# Antibody Fv variants against a Paracoccaceae DUF6948 protein

The starting design was an antibody Fv docked against a DUF6948 domain-containing protein from Paracoccaceae, touching it with both VH and VL. All structures and binding effects described here were computed, and none was measured.

Target sequence: MGDTAEKNKPVNFADPEWDGRLQIVLIRCYASGVHVGGLVRRDGREVVLANARRLWRWHTGGAGISLSEVSLTGIDRYRSRICAVVPKITLLDALEVIPMSDEAVASVMGAAVYKP

Starting design: VH: EVQLVQSGAEVKKPGASVKVSCKASGYDFTDYVMYWVRQAPGQGLEWIGEIQTEIGFRNFNEKFKSRATLTVDTSTSTAYLELSSLRSEDTAVYYCAREEDADYWGQGTLVTVSS VL: DIQMTQSPSSLSASVGDRVTITCKASQNVGGEVAWFQQKPGKAPKGLIYSSSYLYSGVPSRFSGSGSGTDFTLTISSLQPEDFATYYCQQFFSTKGTFGQGTKVEIK

The predicted pose of the binder on its target:
């Protein structure tokens, strides 16, 4: 009763009670791109994210496109394109699960909305 | 045409709070970040914080984090900065701004804190 | 916090002069520097983003360069409307800090 549902609730960054209950991760997928969101569950290559944003295009301040650098220091918001929040997404082909630093989370999750 | 129109000048006593509004028009309000910057008389620009208007994600200059509140009302396309526990050093012109390919700023709101 | 230090704090120049303003970051900010122009009593206006990209509508006499810690705004031929105060800003940290400003005055 309720246990699974409570663990799977979408994380809302605007929620006054947001306290980091979910670890924010960057996921690189084999075919479905790059996503940043709250890690709800991982089972092998299957990853469920809450409040996920797709990185349509990313650039770093360090003159590159390294996802390792994105996870440490974030993005150049003027040159990057971060999609709107999807409340929940299941990724079926995850290759990398990279924890995000607080600075990187602020950079990516605070970015403007790109509409492709 | 994109416009950011701010509320009028305020005079406050030390210890009070002020709430500055910034009404946006001419664009999709939730697609862009709203920034807040202030400028004390004769001084340079100081970044206060920002709000990602889609989900309300906020980032603050640490100097202001304990006293500043950033909110939005998406139904009126309006952003708000509230600054509490005012001191004379908070006397400044407060600006809202939106940036991307073109740079848009509000006209500024003078807040004067004096006893 | 990342400190941004501008040089000079002020300068005097004539119409037609080439003007160079520099900004030094206290740590590596990649290319994540913007430049703004401000005239008295007015809101700032964006000139350059990401070190060298012009905002829409900015005259081509403005250019920006630099990466890492050292950044430059250049006005190739100063015009009467360019007498103003100029600010750099880093946005590598989400706490986008400004330099202290450079006032460009008529000689």
């Amino acid at each position: 009763m309720g246990d699974t549902a409570e663990k799977n609730k979408p994380v809302n960054f605007a929620d006054p009670e947001w306290d980091g209950r979910l670890q924010i991760v960057l996921i690189r997928c084999y075919a479905s791109g790059v996503h940043v969101g709250g890690l709800v569950r991982r089972d092998g290559r299957e990853v469920v994210l809450a409040n996920a944003r797709r990185l349509w295009r990313w650039h770093t301040g360090g003159a590159g496109i390294s996802l390792s650098e994105v996870s440490l220091t974030g993005i150049d918001r003027y040159r990057s394109r971060i999609c709107a929040v999807v409340p929940k997404i299941t990724l079926l082909d995850a290759l990398e699960v990279i924890p995000m630093s607080d600075e990187a989370v602020a950079s990516v999750m605070g970015a403007a909305v790109y509409k492709p | 045409e994109v416009q950011l129109v701010q509320s009028g000048a305020e005079v406050k006593k030390p210890g009070a709070s002020v709430k500055v509004s910034c009404k946006a028009s001419g664009y999709d309000f939730t697609d862009y970040v709203m920034y807040w910057v202030r400028q004390a008389p004769g001084q340079g620009l100081e970044w206060i914080g920002e709000i990602q208007t889609e989900i309300g994600f906020r980032n603050f200059n640490e100097k202001f984090k304990s006293r500043a509140t950033l909110t939005v009302d998406t139904s009126t396309s309006t952003a708000y900065l509230e600054l509490s526990s005012l001191r004379s050093e908070d006397t400044a012109v407060y600006y809202c701004a939106r940036e991307e390919d073109a740079d848009y700023w509000g006209q500024g709101t003078l807040v004067t804190v004096s006893s | 916090d990342i400190q941004m230090t501008q040089s000079p704090s002020s300068l005097s120049a004539s119409v037609g002069d080439r003007v160079t303003i520099t900004c030094k970051a206290s740590q590596n900010v990649g290319g994540e520097v913007a430049w703004f122009q401000q005239k008295p009593g007015k809101a700032p206006k964006g000139l350059i983003y990401s070190s060298s990209y012009l905002y829409s509508g900015v005259p081509s006499r403005f250019s920006g360069s630099g990466s890492g810690t050292d950044f430059t705004l250049t006005i190739s031929s100063l015009q009467p409307e360019d007498f103003a105060t100029y600010y750099c800003q880093q946005f590598f940290s989400t706490k986008g800090t400004f330099g202290q400003g450079t006032k460009v005055e008529i000689k």

Numbering runs sequentially along each chain, rather than by an antibody scheme. Binder residues are marked VH or VL, and unmarked residues belong to the target.

VH lay along the target's Ala106–Lys115 stretch and reached Val85. VH Asp28 and VH Asp31 formed salt bridges with Lys115, and VH Glu50 formed one with Arg77. VL met Gly61 and the Asp76–Arg79 loop, with several aromatic side chains around Tyr78.

## Round 1: VH 28, 57 and 59

VH p.Asp28Glu/p.Phe57Leu/p.Asn59Asp was predicted to destabilize the complex greatly and was dropped. In CDR-H2, VH Phe57 had rested on Phe13, Ala106, Met109 and Gly110, while VH Asn59 hydrogen-bonded to the Ala106 backbone. A smaller side chain and a new charge may have suited this patch poorly, but the variant could not be placed reliably.

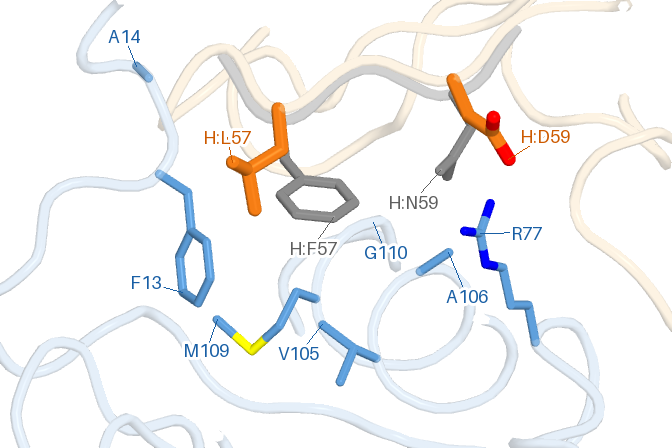
VH p.Phe57Leu/p.Asn59Asp overlaid on the earlier pose near Phe13, Ala106 and Met109, with old side chains gray, new ones orange and target residues blue. In every panel, a dashed line is a polar contact in that particular model; the description keeps to bonds found in a majority of the models.

## Round 2: VL 32 and 91

With VL p.Glu32Lys/p.Phe91Tyr, predicted affinity increased, and both swaps were carried forward. VL Glu32 in CDR-L1 had put a negative charge beside Asp76. Lysine removed that likely repulsion and traded a backbone hydrogen bond at Gly61 for one at Ile75. In CDR-L3, VL Tyr91 stayed against Tyr78 and added a hydrogen bond to Asp76. Either swap could have contributed.

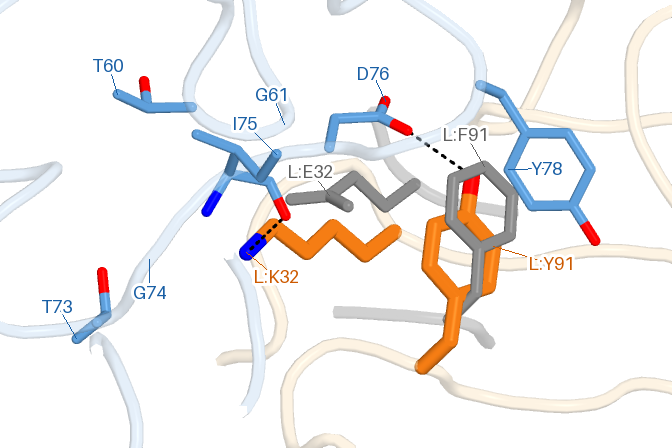
VL p.Glu32Lys/p.Phe91Tyr beside Gly61, Ile75, Asp76 and Tyr78.

## Round 3: VH 28 and 33, VL 32

VH p.Asp28Thr/p.Val33Leu with VL p.Lys32Asn was expected to hurt badly. No dependable pose emerged. The swaps removed the charges facing Lys115 and Asp76 and enlarged a CDR-H1 side chain already against Ala111 and Ala112, all plausible costs.

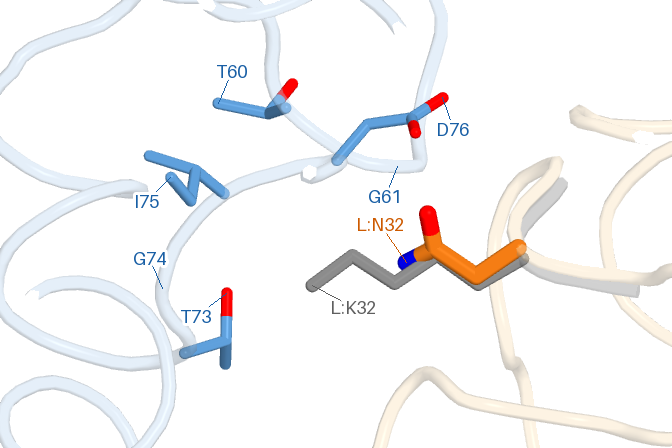
VL p.Lys32Asn near Gly61, Ile75 and Asp76.

## Round 4: VH 54, VL 31

Predicted affinity decreased with VH p.Glu54Val and VL p.Gly31Tyr. VH Glu54 in CDR-H2 had touched Ala84, Val85 and Val113 and hydrogen-bonded to the Val85 backbone. Valine, perhaps too short, made no lasting contact. VL Tyr31 kept its backbone bond to Gly61 and added packing on Gly61 and Gly62, apparently without compensating.

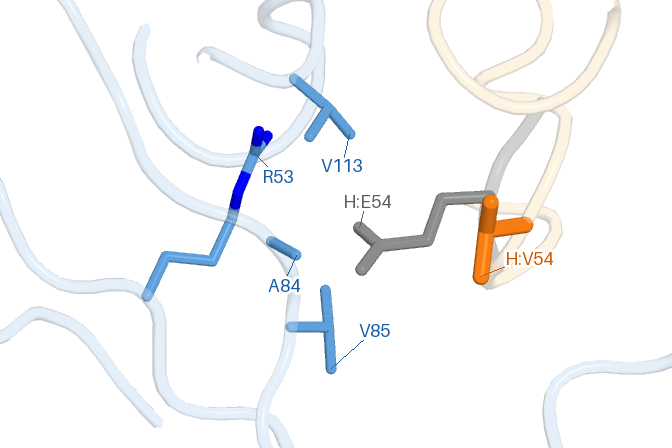
VH p.Glu54Val facing Ala84, Val85 and Val113.

## Round 5: VH 54 and 56, VL 91

Combining VH p.Glu54Asp/p.Gly56Ala with VL p.Tyr91Phe was predicted to destabilize the complex. VH Asp54 kept the charge but reached only Val113, and VL Phe91 lacked the hydroxyl that had bonded to Asp76. Both losses may have mattered. VH 56 only grazed the target before and after.

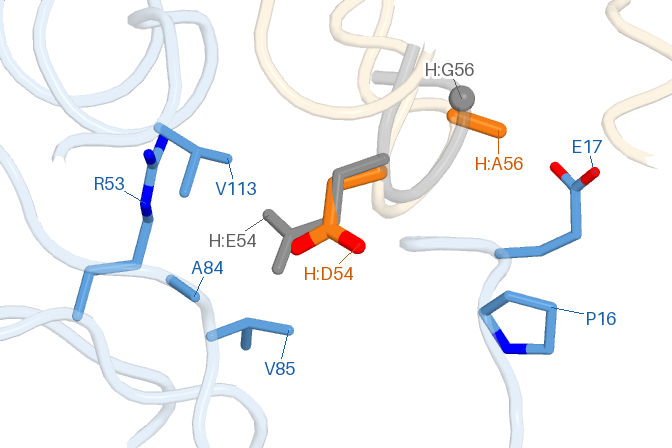
VH p.Glu54Asp/p.Gly56Ala near Glu17, Val85 and Val113.

## Round 6: VH 54, VL 30

VH p.Glu54Phe with VL p.Gly30Thr brought a large decrease in predicted affinity. The ring left the Val85 site for Pro10, suggesting a poor fit, and VH Gln52 lost its bond to the Ala111 backbone. VL Thr30 gained a backbone bond to Gly62, but the one between VL Gly31 and Gly61 disappeared.

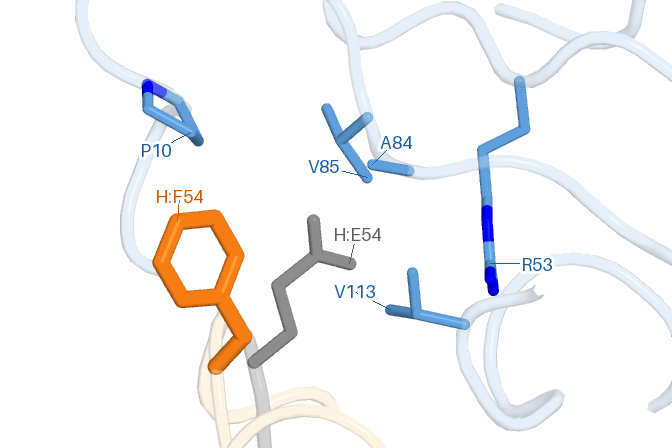
VH p.Glu54Phe with Pro10, Ala84, Val85 and Val113.

## Round 7: VH 57, VL 91 and 94

VH p.Phe57Asn with VL p.Tyr91Phe/p.Thr94Trp was expected to hurt severely. The variant had no trustworthy pose, so the causes were uncertain. It replaced the ring against Met109 with a small polar group, removed the hydroxyl serving Asp76, and added bulk where VL Thr94 had met Glu103, Ala106 and Ser107.

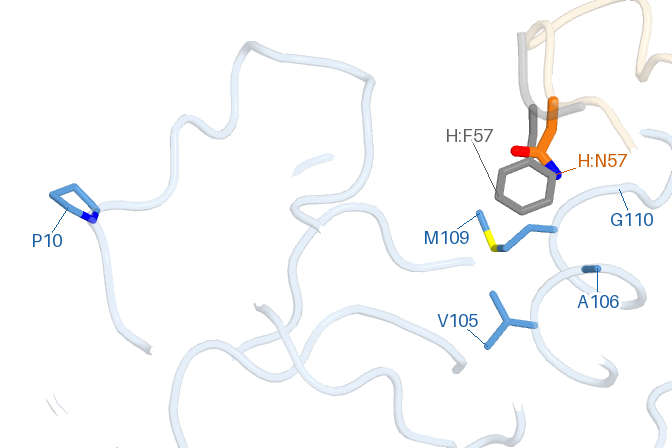
VH p.Phe57Asn near Ala106, Met109 and Gly110.

## Round 8: VH 31, 55 and 57

For VH p.Asp31Val/p.Ile55Tyr/p.Phe57His, predicted affinity decreased. VH Val31 kept the backbone bond to Val113 but could not form the salt bridge with Lys115. The smaller, more polar VH His57 lost Ala106. VH Tyr55 added Pro16, yet its bulk may have disturbed neighboring VH Glu54, which let go of Ala84 and Val85.

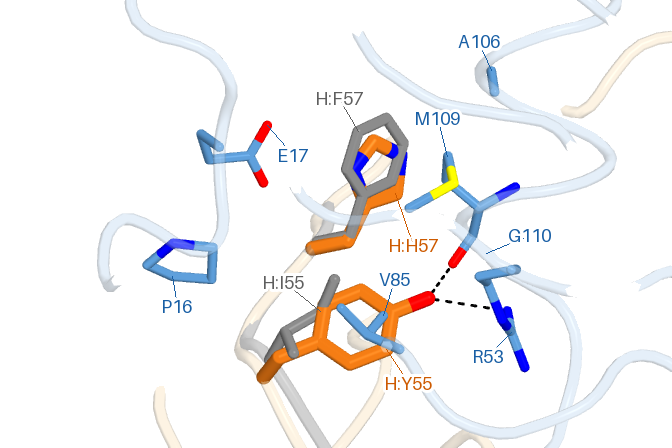
VH p.Ile55Tyr/p.Phe57His beside Pro16, Val85 and Met109.

## Round 9: VH 54, 57 and 100

VH p.Glu54Gln/p.Phe57Trp/p.Glu100Gly was predicted to stabilize the complex, and this variant became the best design so far. VH Trp57 held Met109 and Gly110 and exchanged Ala106 for Trp18 and Val105, so its broader ring may have covered this nonpolar patch better. VH Gln54 retained only Val113, and VH 100 in CDR-H3 still just brushed Tyr78. Removing two acids could also have helped near the basic Arg53 and Arg77.

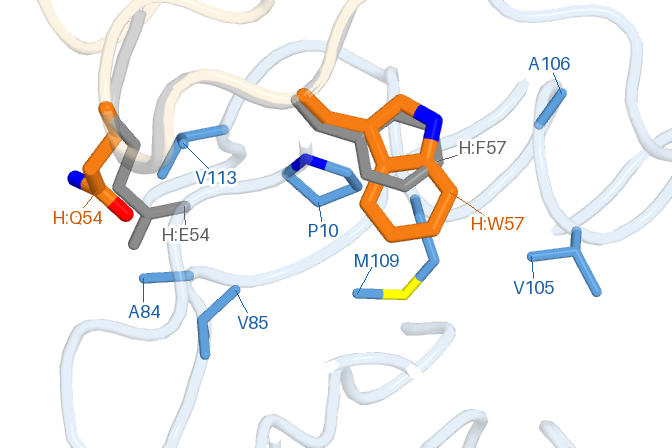
VH p.Glu54Gln/p.Phe57Trp near Val85, Val105, Met109 and Val113.

## Round 10: VH 52, VL 95

Predicted affinity increased with VH p.Gln52Leu and VL p.Lys95Thr, and both were kept. In CDR-H2, VH Leu52 gave up glutamine's Gly110 contact and Ala111 backbone bond to pack on Met109, a plausible hydrophobic gain. Nearby, VH Tyr32 gained Ala112 and VH Val33 moved onto Gly110. VL 95 had no consistent target contact in either form.

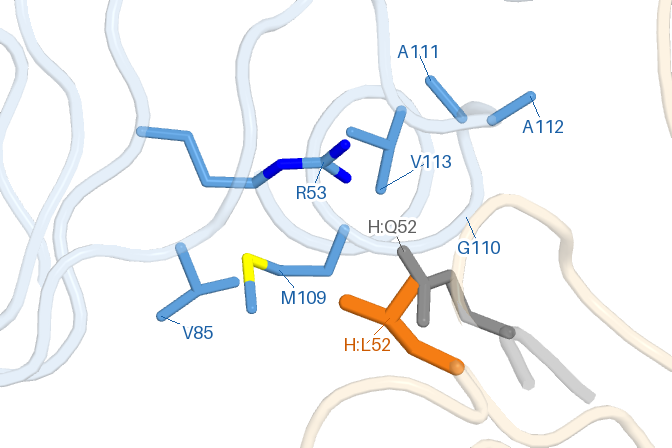
VH p.Gln52Leu beside Met109, Gly110 and Ala111.

## Round 11: VH 32, VL 50

Pairing VH p.Tyr32Leu with VL p.Ser50Asn was predicted to destabilize the complex strongly, leaving its geometry unresolved. VH Tyr32 had lain on Ala112, while VL Ser50 in CDR-L2 had hydrogen-bonded to Asp76 and touched Arg79. Asparagine can also donate hydrogen bonds but may have been too large there.

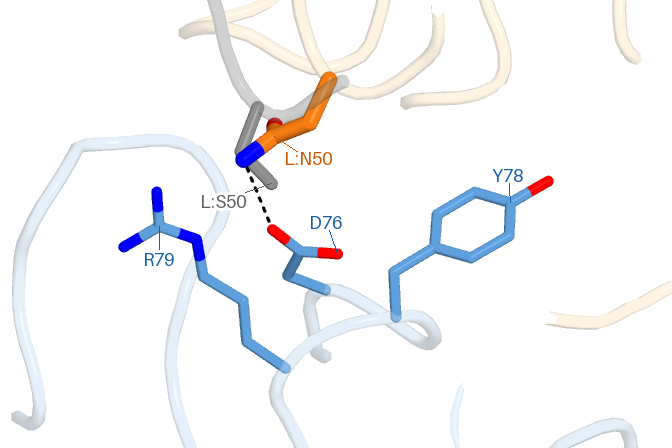
VL p.Ser50Asn near Asp76, Tyr78 and Arg79.

## Round 12: VL 30 and 93

VL p.Gly30Lys/p.Ser93Lys was expected to hurt. VL Lys93 made a new salt bridge with Glu103, and VH gained contacts with Asn8, while VL Lys30 only skimmed the Gly61 region. However, VL Gly31 lost its backbone bond to Gly61, VH Ile55 left Pro16 and VH Trp57 left Trp18. Those losses may have outweighed the gains.

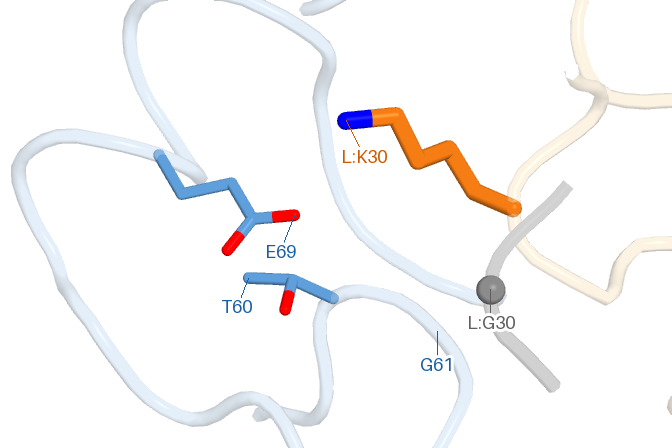
VL p.Gly30Lys near Thr60, Gly61 and Glu69.

## Round 13: VH 57, VL 50 and 55

Predicted affinity decreased sharply with VH p.Trp57Val and VL p.Ser50Asn/p.Tyr55Leu. No credible arrangement was found. Valine offered far less surface than the ring that had spanned Trp18, Ala106 and Met109. The VL swaps also altered a hydrogen-bond partner of Asp76 and removed a ring beside Tyr78.

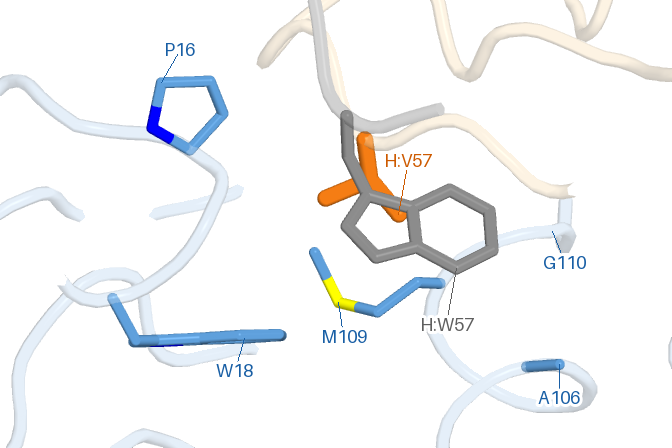
VH p.Trp57Val overlaid on the earlier pose near Trp18, Ala106 and Met109.

## Round 14: VH 55, VL 30

VH p.Ile55Val with VL p.Gly30Ala left predicted affinity essentially unchanged and was not adopted. VH Val55 preserved isoleucine's packing on Pro16 and Val85, and VL Ala30 remained peripheral. The VL Gly31 bond to Gly61 was lost here too, suggesting that its loss alone need not be costly.

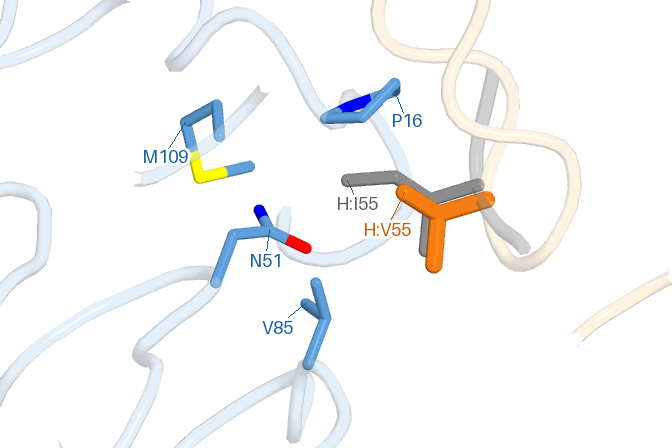
VH p.Ile55Val beside Pro16 and Val85.

## Round 15: VH 28 and 52, VL 31

VH p.Asp28His/p.Leu52Tyr with VL p.Gly31Ser was predicted to destabilize the complex substantially. VH His28 gave up the Lys115 salt bridge, while VL Ser31 still bonded to the Gly61 backbone. VH Tyr52 touched Met109 and Gly110, but the pose shifted, possibly to accommodate its ring, and other contacts with Lys115, Pro16 and Gly61 fell away.

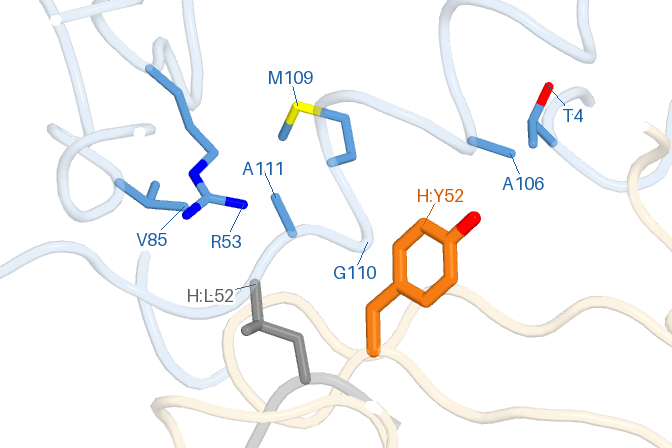
VH p.Leu52Tyr near Val85, Met109 and Gly110.

## Round 16: VH 100, VL 53 and 94

Together, VH p.Gly100Met and VL p.Tyr53Trp/p.Thr94Asn were expected to hurt. VH Met100 packed on Tyr78, possibly displacing VH Glu99, which lost its Tyr78 hydrogen bond and Arg77 salt bridge. VL Trp53 stayed on Arg79 without tyrosine's hydrogen bond. VL Asn94 kept Glu103 but lost Asp102 and Ala106.

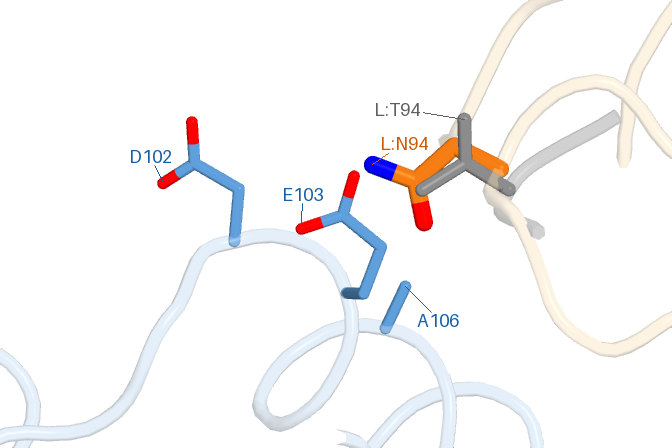
VL p.Thr94Asn beside Asp102, Glu103 and Ala106.

## Round 17: VH 32, 52 and 58

A large decrease in predicted affinity followed VH p.Tyr32Gln/p.Leu52Met/p.Arg58Leu. VH Gln32 hardly reached Ala112, and VH Met52 settled on Gly110 instead of Met109, so hydrophobicity alone may not suffice at VH 52. Packing by VH Gln54 on Val85 and VH Ile55 on Pro16 was also lost. VH 58 stayed at the fringe.

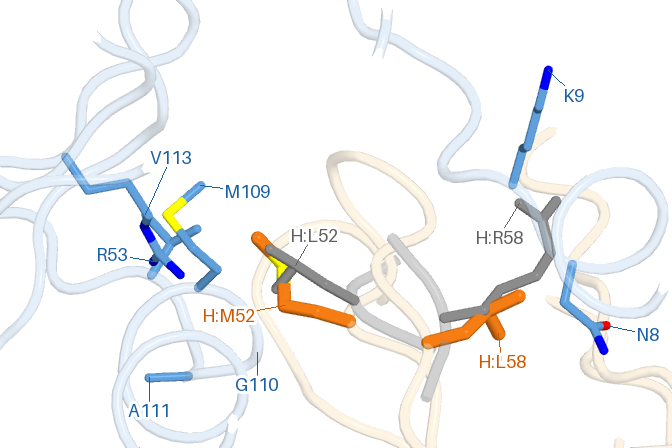
VH p.Leu52Met/p.Arg58Leu with Asn8, Lys9, Met109 and Gly110.

## Round 18: VH 31 and 56, VL 55

VH p.Asp31Glu/p.Gly56Asp with VL p.Tyr55Asn was expected to hurt greatly. VH Glu31 preserved aspartate's contacts, but VH Asp28 lost its Lys115 salt bridge. VH Asp56 and VL Asn55 lost only faint contacts with Pro16 and Tyr78. Packing by VH Leu52 on Met109 and VH Ile55 on Pro16 also vanished, so the damage was probably indirect.

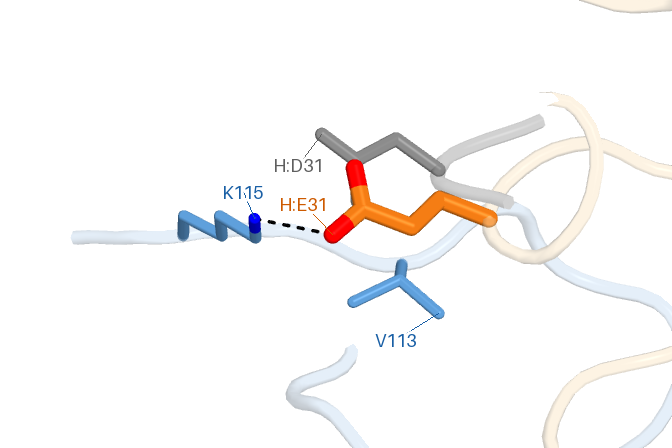
VH p.Asp31Glu beside Val113 and Lys115.

## The final design and what the target favors

The best design overall came from round 10, carrying VH p.Gln52Leu/p.Glu54Gln/p.Phe57Trp/p.Glu100Gly and VL p.Glu32Lys/p.Phe91Tyr/p.Lys95Thr. Its interface was confidently modelled, and its predicted affinity was far above that of the starting design.

Final design: VH: EVQLVQSGAEVKKPGASVKVSCKASGYDFTDYVMYWVRQAPGQGLEWIGEILTQIGWRNFNEKFKSRATLTVDTSTSTAYLELSSLRSEDTAVYYCAREGDADYWGQGTLVTVSS VL: DIQMTQSPSSLSASVGDRVTITCKASQNVGGKVAWFQQKPGKAPKGLIYSSSYLYSGVPSRFSGSGSGTDFTLTISSLQPEDFATYYCQQYFSTTGTFGQGTKVEIK

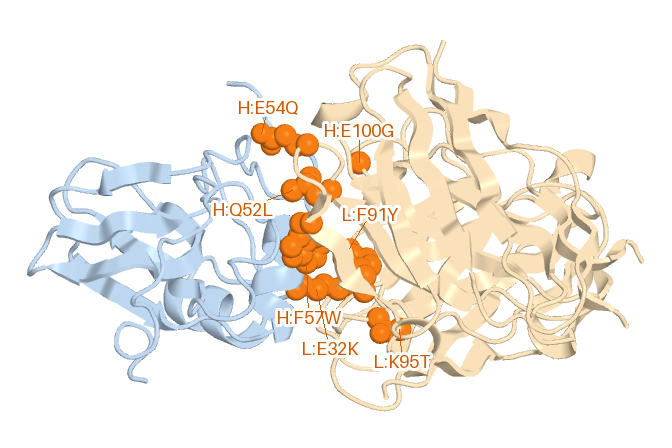
The final complex, with the target pale blue, the binder pale orange and side chains differing from the start as orange spheres.

Because swaps always came in groups, individual preferences remain inferences. Around Met109, the predictions favored hydrophobic packing from VH Leu52 and a large ring at VH 57. VH 55 accepted isoleucine or valine against Pro16 and Val85. VH 54 favored a long polar side chain, with glutamine bonding to the Val85 backbone in the final model.

The predictions also favored complementary charges: VH Asp28 and VH Asp31 at Lys115, VH Glu50 and VH Glu99 at Arg77, and VL Lys32 near Asp76. Hydroxyls on VL Ser50 and VL Tyr91 served Asp76, and VL Tyr53 bonded to Arg79. VH Tyr32 covered Ala112, while VL Thr94 fitted the Glu103–Ala106 surface.

The modelled outcomes argued against an acid facing Asp76, smaller side chains at VH 57, replacing VH Asp28 or VH Tyr32, and adding bulk at VL 50 or VH 100. New contacts generally did not pay when established ones were lost elsewhere.